The target was a muconolactone isomerase domain-containing protein from Rhodobacterales.

Target sequence: MQMLCQIDTPDYASWKTAFDDDYEERMQAGLSQLQIWRDADHGSTVLVLFEVNDRKRAEAWIAKEQGFGGAMTCTFLETV

Starting nanobody, numbered sequentially along the chain: EVQLVESGGGLVQAGDSLRLSCTASGRLSSGFIMAWFRQAPGKEREFVSVIKLSSGRTDYADSVRGRFSISADSAKNTVYLQMNSLKPEDTAVYYCAVLTSTLVYDIKDPSEYDHWGQGTQVTVSS

The two are predicted to dock like this:
């Protein structure tokens, strides 16, 4: 199962530093980063694709991230 | 086991600044979330501010945003709350709390927090 998250941030470098600092937290939530992109036309938009190894922990992680006022939306994905 | 001790409370006048400290007796893991809550007489304990120790990310209650600042000093095992432009409505007992669980859905809900300090009184007179 994968999850695609969109993050809107006015400061990519600061966001990326904080994101990298949270690596261990995401691993404990069962999230493995598969890919990261910036929107080629909207430089404040970041997309991250995750492998999801524990959906309940991933849902808790999303709720925590949104609790810090982050503009993050996530969609759980299955292969069709 | 984590034990938390708050300090820095007192009586001040409106417009003054005050800095609260929360020192942990146990090891603070970078995976922990720490928060300040407050409780005025006759009211429920309310969220003030939160910090994620791993990244330093923070958030604030709307009533204190722009006036209060939370920070951490890992070398001193301490979390701070800098309170500027204090108002009489900021009068409360201020509590430091830590959240050690990874399965948490609402970091602003006091029931999610595992360990609490005894509190420090802040009184703001007009």
């Amino acid at each position: 199962m994968q999850m695609l998250c969109q993050i809107d941030t006015p400061d990519y470098a600061s966001w990326k530093t904080a994101f990298d600092d949270d690596y261990e937290e995401r691993m404990q939530a069962g999230l493995s980063q598969l890919q990261i992109w910036r929107d080629a036309d909207h430089g404040s938009t970041v997309l991250v694709l995750f492998e999801v190894n524990d959906r309940k922990r991933a849902e808790a992680w999303i709720a925590k991230e949104q609790g810090f006022g982050g503009a993050m939306t996530c969609t759980f994905l299955e292969t069709v | 086991e984590v034990q938390l001790v708050e300090s820095g409370g007192g009586l001040v006048q409106a417009g003054d600044s005050l800095r609260l400290s929360c020192t942990a007796s146990g090891r603070l893991s970078s995976g922990f979330i720490m928060a300040w809550f407050r409780q005025a007489p006759g009211k429920e304990r309310e969220f003030v501010s939160v910090i994620k120790l791993s990244s330093g990310r923070t958030d604030y209650a709307d009533s204190v945003r722009g006036r209060f600042s939370i920070s951490a000093d890992s070398a001193k095992n301490t979390v701070y709350l800098q309170m500027n432009s204090l108002k009489p409505e900021d009068t409360a007992v201020y509590y430091c709390a830590v959240l050690t669980s990874t399965l948490v859905y609402d970091i602003k809900d006091p029931s999610e927090y595992d360990h609490w300090g005894q509190g420090t009184q802040v009184t703001v007179s007009s």

All structures and binding outcomes described here were predicted by computation, and none was measured in an experiment.

## Round 1: position 57

The replacement R57->E, in the binder's CDR2, gave a large predicted loss against the template, the best design so far and at this point the starting nanobody. The arginine had lain against target A18 and F68 and formed a salt bridge with E65. The variant had no reliable binding pose, plausibly because glutamate put a negative charge beside that carboxylate. It was discarded.

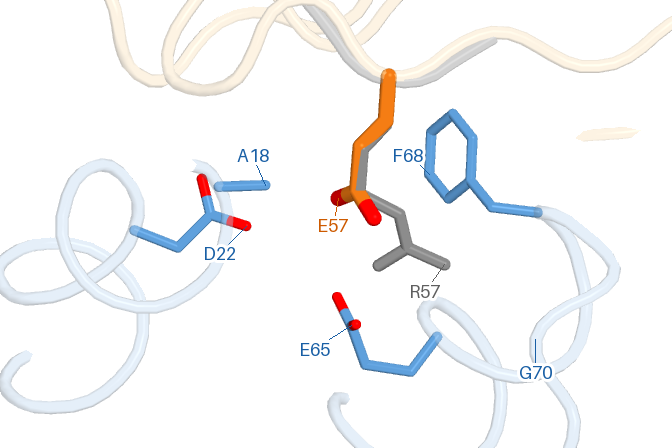
R57->E laid onto the template's pose near target A18, D22, E65 and F68, with the old side chain gray, the new one orange and target residues blue. Only one of the repeated predictions is pictured each time, with dashes for its possible hydrogen bonds; a bond that most other predictions lack is treated as absent in the text.

## Round 2: positions 54 and 102

S54->Q + T102->K also produced a large predicted loss. In the template, binder S54 in CDR2 hydrogen-bonded to target D22, while T102 in CDR3 only grazed Q28, A60 and K64. The variant could not be placed with confidence and was dropped. Lysine may have been repelled by target K64, but its effect could not be separated from the glutamine's.

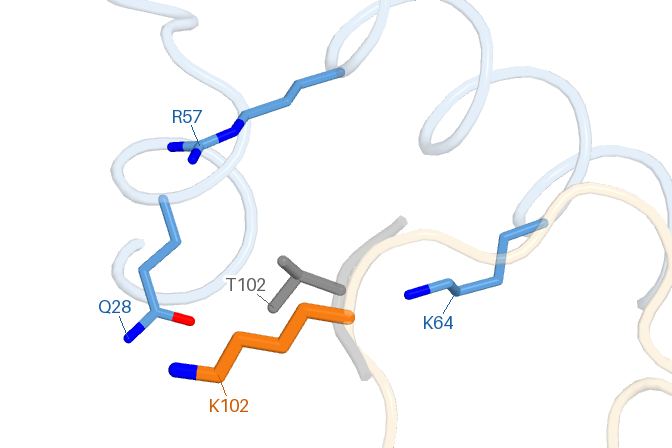
T102->K with target Q28, R57 and K64.

## Round 3: position 57

A large predicted loss followed R57->W, and the template stood. Tryptophan could in principle have covered target A18 and F68, but it had no charge with which to replace the arginine's salt bridge to E65. No dependable pose emerged, suggesting that a broad nonpolar surface was not enough here.

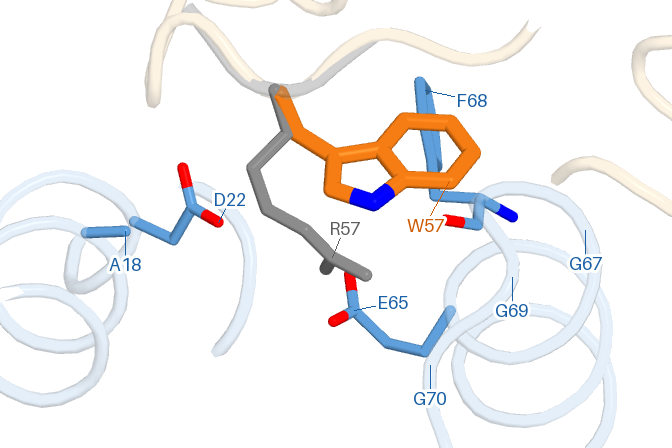
R57->W laid onto the template's pose among target A18, D22, E65 and F68.

## Round 4: positions 54 and 57

S54->K + R57->H was rejected with a large predicted loss. The pair removed the serine that hydrogen-bonded to target D22 and the arginine that paired with E65, and the pose became uncertain. Histidine, short and mostly neutral, was probably a poor substitute for arginine. A new positive charge at binder position 54 did not rescue the design, although its own effect was unknown.

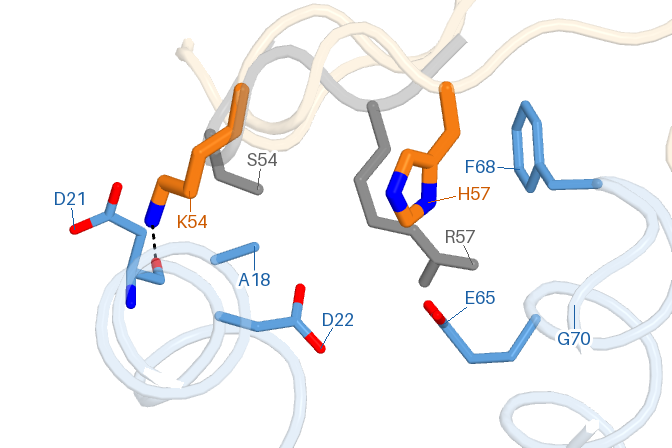
S54->K + R57->H near target A18, D21, D22, E65 and F68.

## Round 5: positions 105 and 108

Y105->M + K108->L, both in CDR3, led to a predicted loss and was not kept. Binder Y105 had rested on target E59, A60 and A63 and hydrogen-bonded to the backbone of K56, while binder K108 bonded to the backbone of G67. Neither new side chain could donate such a bond, which may explain the lack of a convincing pose.

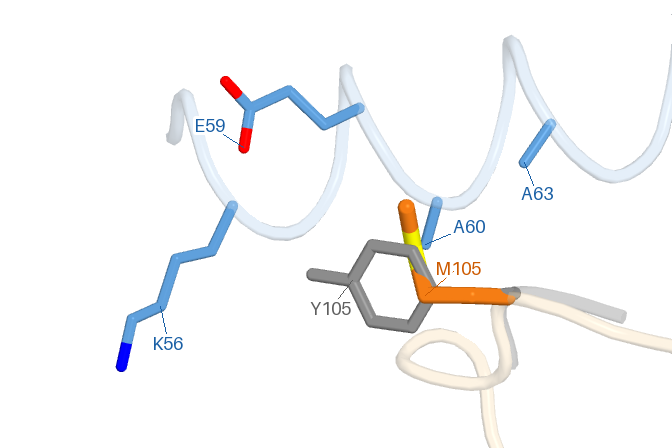
Y105->M with target K56, E59, A60 and A63.

## Round 6: position 55

The result of S55->R was a predicted loss, leaving the template unchanged. This CDR2 serine had sat against target A18 and hydrogen-bonded to D22. Arginine might seem suited to an acidic neighbor, but the variant found no reliable pose. A long side chain may have fitted poorly where a small hydroxyl already reached its partner.

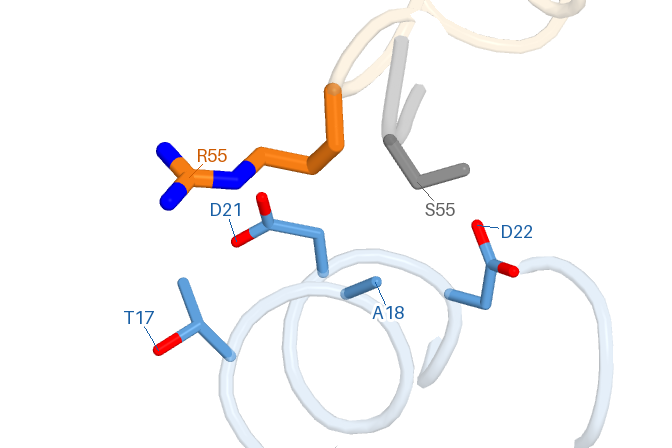
S55->R beside target T17, A18, D21 and D22.

## Round 7: positions 54 and 103

With S54->H + L103->I came a large predicted loss. Binder S54 gave up its hydroxyl, the partner of target D22, and CDR3 lost the leucine that leaned on the target's R57. Isoleucine branches closer to the backbone than leucine, so even this mild change could have altered the fit. With no trustworthy pose, the cause remained open, and neither replacement was retained.

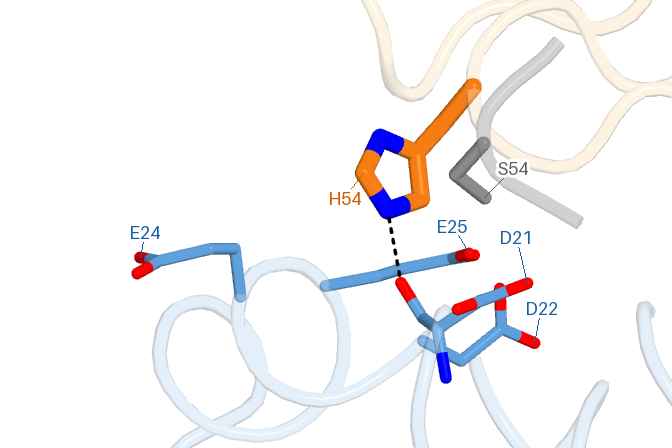
S54->H near target D21, D22, E24 and E25.

## Round 8: positions 59 and 108

D59->L + K108->N left predicted binding essentially unchanged, and the template was kept. Binder D59 had touched target F68, whereas leucine only brushed G67. Asparagine made no lasting contact in place of the lysine's hydrogen bond to the G67 backbone, and binder R57 slipped off target A18. These contacts appeared dispensable, which pointed to Y105 as the likelier source of the loss in round 5.

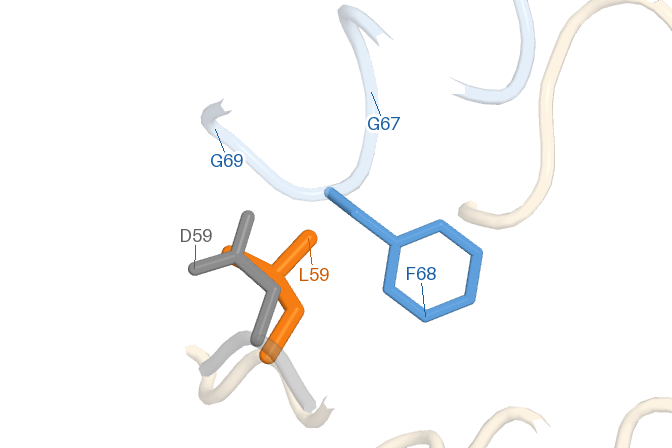
D59->L beside target G67, F68 and G69.

## Round 9: positions 105 and 107

Y105->K + I107->W brought a large predicted loss and was set aside. The tyrosine had covered target E59, A60 and A63, and the isoleucine had fitted against K64, G67 and F68 along the same helix. The variant had no credible pose. Lysine lacked the tyrosine's flat ring and tryptophan may have been too bulky, but either could have been responsible.

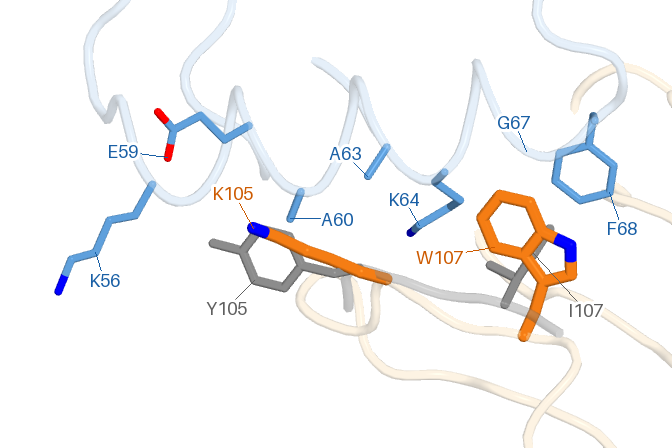
Y105->K + I107->W along target K56, E59, A60, A63, K64, G67 and F68.

## Round 10: positions 54 and 55

A predicted loss ruled out S54->E + S55->A. Both binder serines had hydrogen-bonded to target D22, and the variant, with neither hydroxyl, could not be positioned reliably. Glutamate also brought negative charge toward target D21 and D22, so repulsion may have added to the cost.

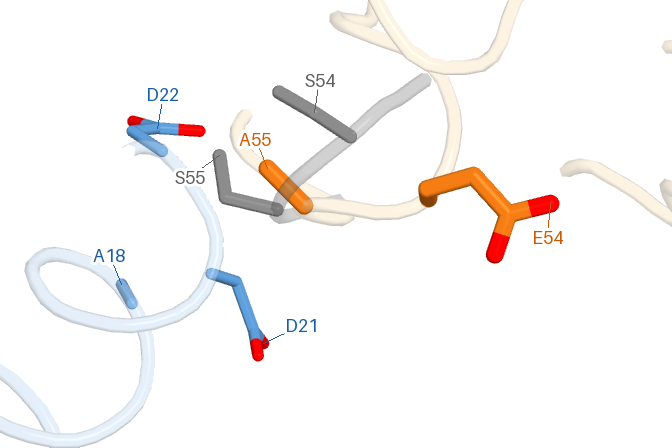
S54->E + S55->A laid onto the template's pose beside target A18, D21 and D22.

## Round 11: positions 58 and 102

T58->S + T102->P yielded a predicted gain, and both replacements entered the template. Binder position 58 made only glancing contact with target F68 before and after. Proline lightly touched target R57, A60 and K64, where threonine had grazed Q28, A60 and K64. Next door, binder L103 gained packing against target K56. Proline restricts the backbone and may have steadied CDR3 in a useful shape, although neither replacement was tried alone.

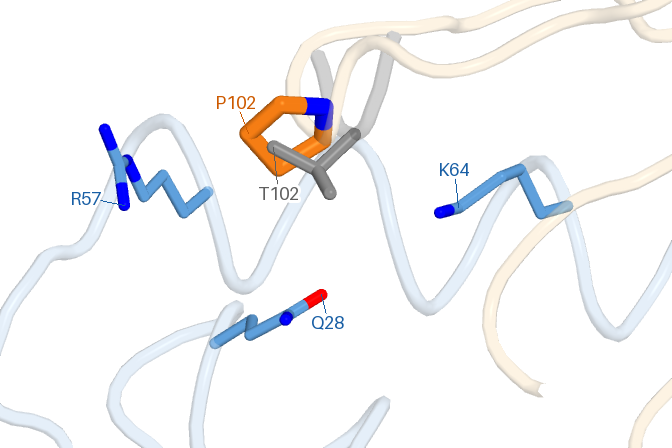
T102->P with target Q28, R57 and K64.

## Round 12: positions 52 and 103

K52->N + L103->D caused a large predicted loss against the new template and was discarded. Binder K52, in CDR2, had formed salt bridges with target D22, E25 and E65 while packing against E25 and F68. Asparagine had neither the charge nor the reach for that role. Aspartate, meanwhile, replaced the leucine's nonpolar surface against target K56 and R57. Either change could have accounted for the absence of a well-defined pose.

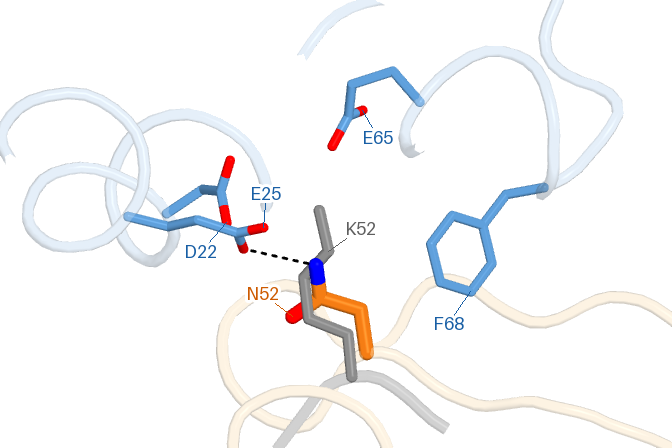
K52->N among target D22, E25, E65 and F68.

## Round 13: positions 55 and 107

For S55->T + I107->R, the outcome was a large predicted loss, and the template stayed. Threonine kept a hydroxyl but added a methyl group where serine had met target A18 and D22. Arginine put a positive charge where isoleucine had lain against target K64, G67 and F68. That seemed the harsher change, but no reliable pose was available to confirm it.

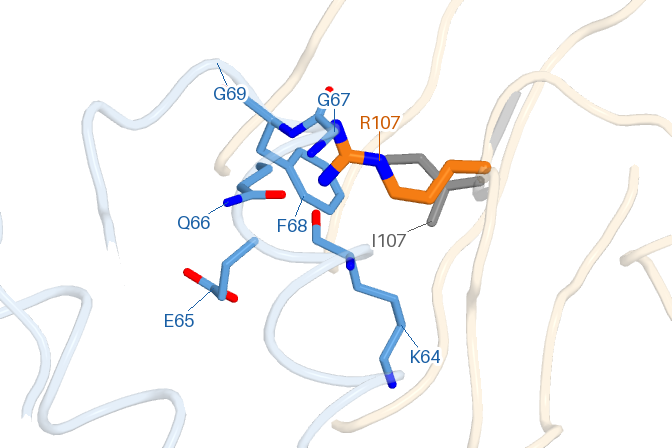
I107->R laid onto the template's pose near target K64, E65, G67 and F68.

## Round 14: positions 30 and 57

S30->D + R57->F registered a large predicted loss and went no further. Binder S30, in CDR1, had no persistent contact with the target, whereas binder R57 paired with target E65 and lay on A18 and F68. The pose was again uncertain. As in the earlier replacements of this arginine, the missing salt bridge was a likely cause, though the aspartate may have contributed.

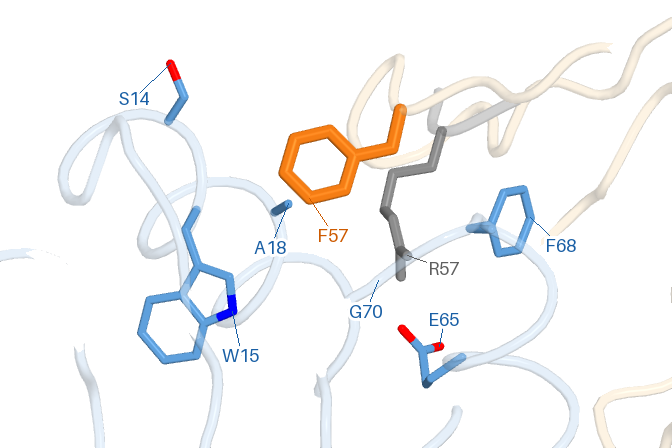
R57->F near target W15, A18, E65 and F68.

## Round 15: position 55

S55->R, now made on the template carrying S58 and P102, again gave a predicted loss and was dropped. This time a pose was obtained. Arginine packed against target A18 and D21 and formed a salt bridge with D21, but the serine's hydrogen bond to D22 disappeared, and binder K52 no longer packed against target E25. The new ion pair apparently did not repay the disturbance around D22.

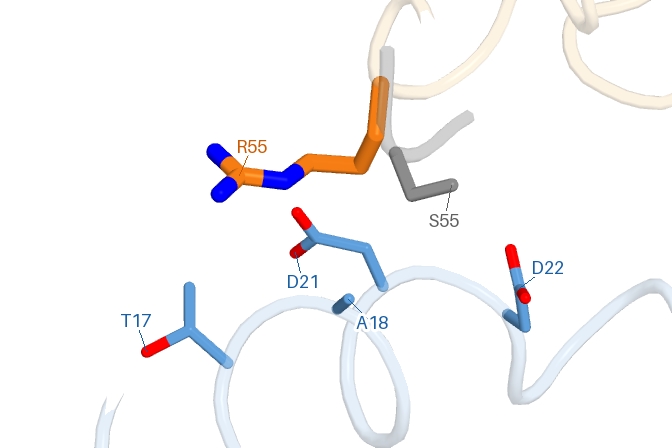
S55->R with target T17, A18, D21 and D22.

## Round 16: position 54

S54->I produced a large predicted gain and was carried into the template. Isoleucine surrendered the serine's hydrogen bond to target D22 and packed against D21 instead. In CDR1, binder F32 also came to rest on target E24, E25 and Q28.

Acidic side chains have nonpolar stems, and covering them may have been worth more than the lost bond, particularly as binder K52 and S55 still engaged D22. The earlier replacements at position 54 had all been polar or charged, but each came with a second change, so the comparison was only suggestive.

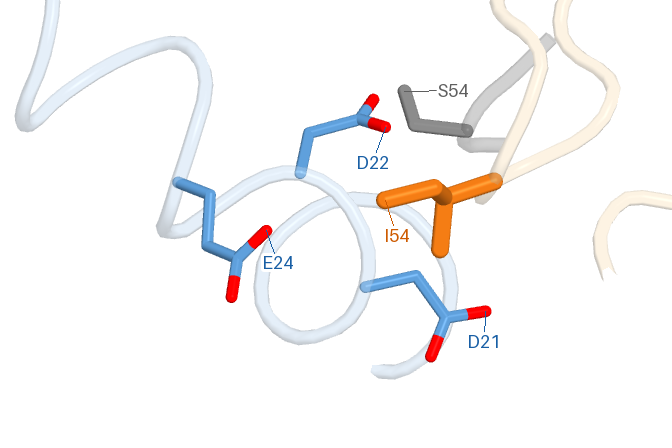
S54->I beside target D21, D22 and E24.

## Round 17: positions 32 and 52

F32->M + K52->R was turned down after a large predicted loss. Methionine kept no steady hold on target E24, E25 or Q28. Arginine retained the salt bridges to target D22 and E65 and the contact with F68, but lost E25. Binder I33, I54 and S55 also came away from target K64, D21 and A18, respectively, and new contacts from binder S30 to target E24 did not compensate. Preserving charge and nonpolar character was apparently insufficient when both shapes changed.

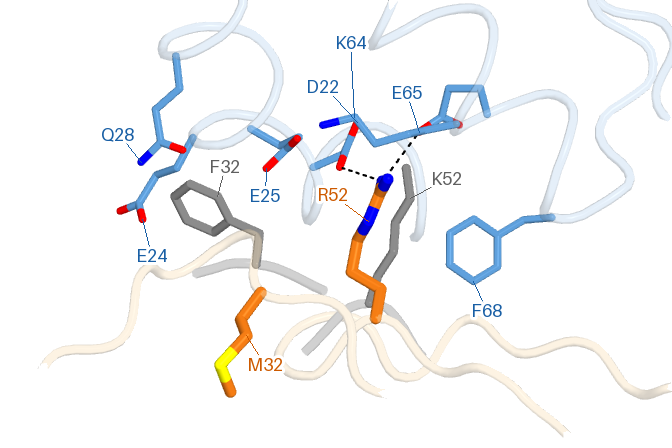
F32->M + K52->R among target D22, E24, E25, Q28, E65 and F68.

## Round 18: position 32

F32->W gave a predicted loss, so phenylalanine stayed. Tryptophan made no stable contact in place of the packing on target E24, E25 and Q28. Binder I33 lost touch with target K64, P102 with Q28, and the backbone hydrogen bond between binder S55 and target D22 vanished. Since methionine had also failed to hold this site, the fit seemed to depend on the size and shape of the phenyl ring.

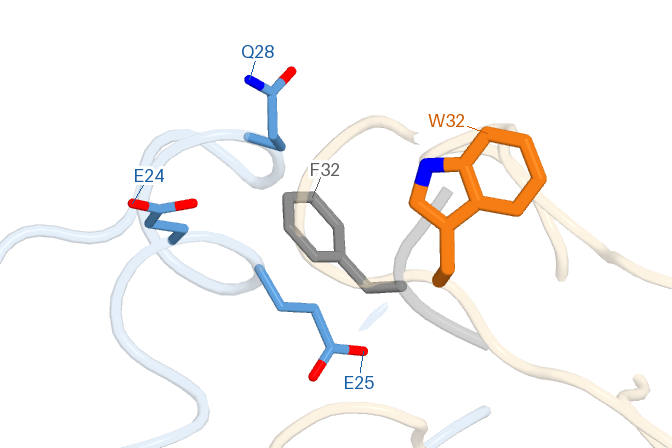
F32->W with target E24, E25 and Q28.

## What the target favored

The best design came from round 16 and carried S54->I + T58->S + T102->P. It showed a large predicted gain over the starting nanobody, with a confidently modelled interface.

Final sequence: EVQLVESGGGLVQAGDSLRLSCTASGRLSSGFIMAWFRQAPGKEREFVSVIKLISGRSDYADSVRGRFSISADSAKNTVYLQMNSLKPEDTAVYYCAVLTSPLVYDIKDPSEYDHWGQGTQVTVSS

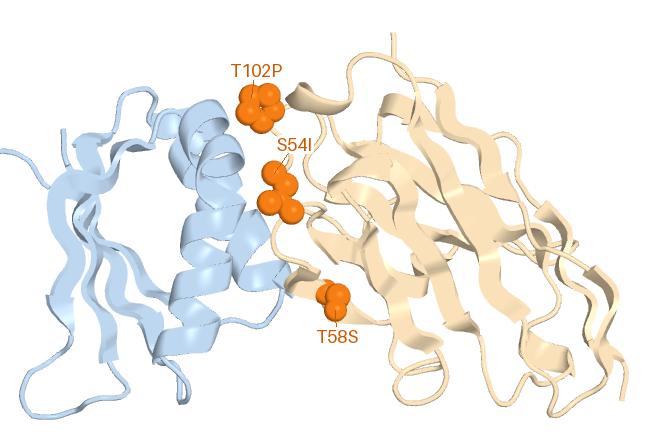
The final complex, with the target pale blue, the binder pale orange and the side chains that differ from the start as orange spheres.

The predictions favored a binder that met the target's acidic helical surface with precisely placed positive charges: lysine at 52 for target D22, E25 and E65, and arginine at 57 for E65. A small serine at binder position 55 suited target A18 and D22. Around this polar center they favored close nonpolar packing, with binder I54 on target D21, F32 on E24, E25 and Q28, and I33, V50 and I107 around F68.

In CDR3, the favored design laid L103 against target K56 and R57 and the ring of Y105 on E59, A60 and A63, while the backbones of binder P102 and V104 hydrogen-bonded to target K64. The side-chain preferences in this loop rested on paired replacements and were less certain. Binder positions 59 and 108 appeared tolerant.

The changes to avoid, by these predictions, were an acidic or aromatic residue at binder position 57, arginine at 55 and tryptophan at 32. More tentatively, the same held for replacing K52, Y105 or I107, or putting a longer polar side chain at 54.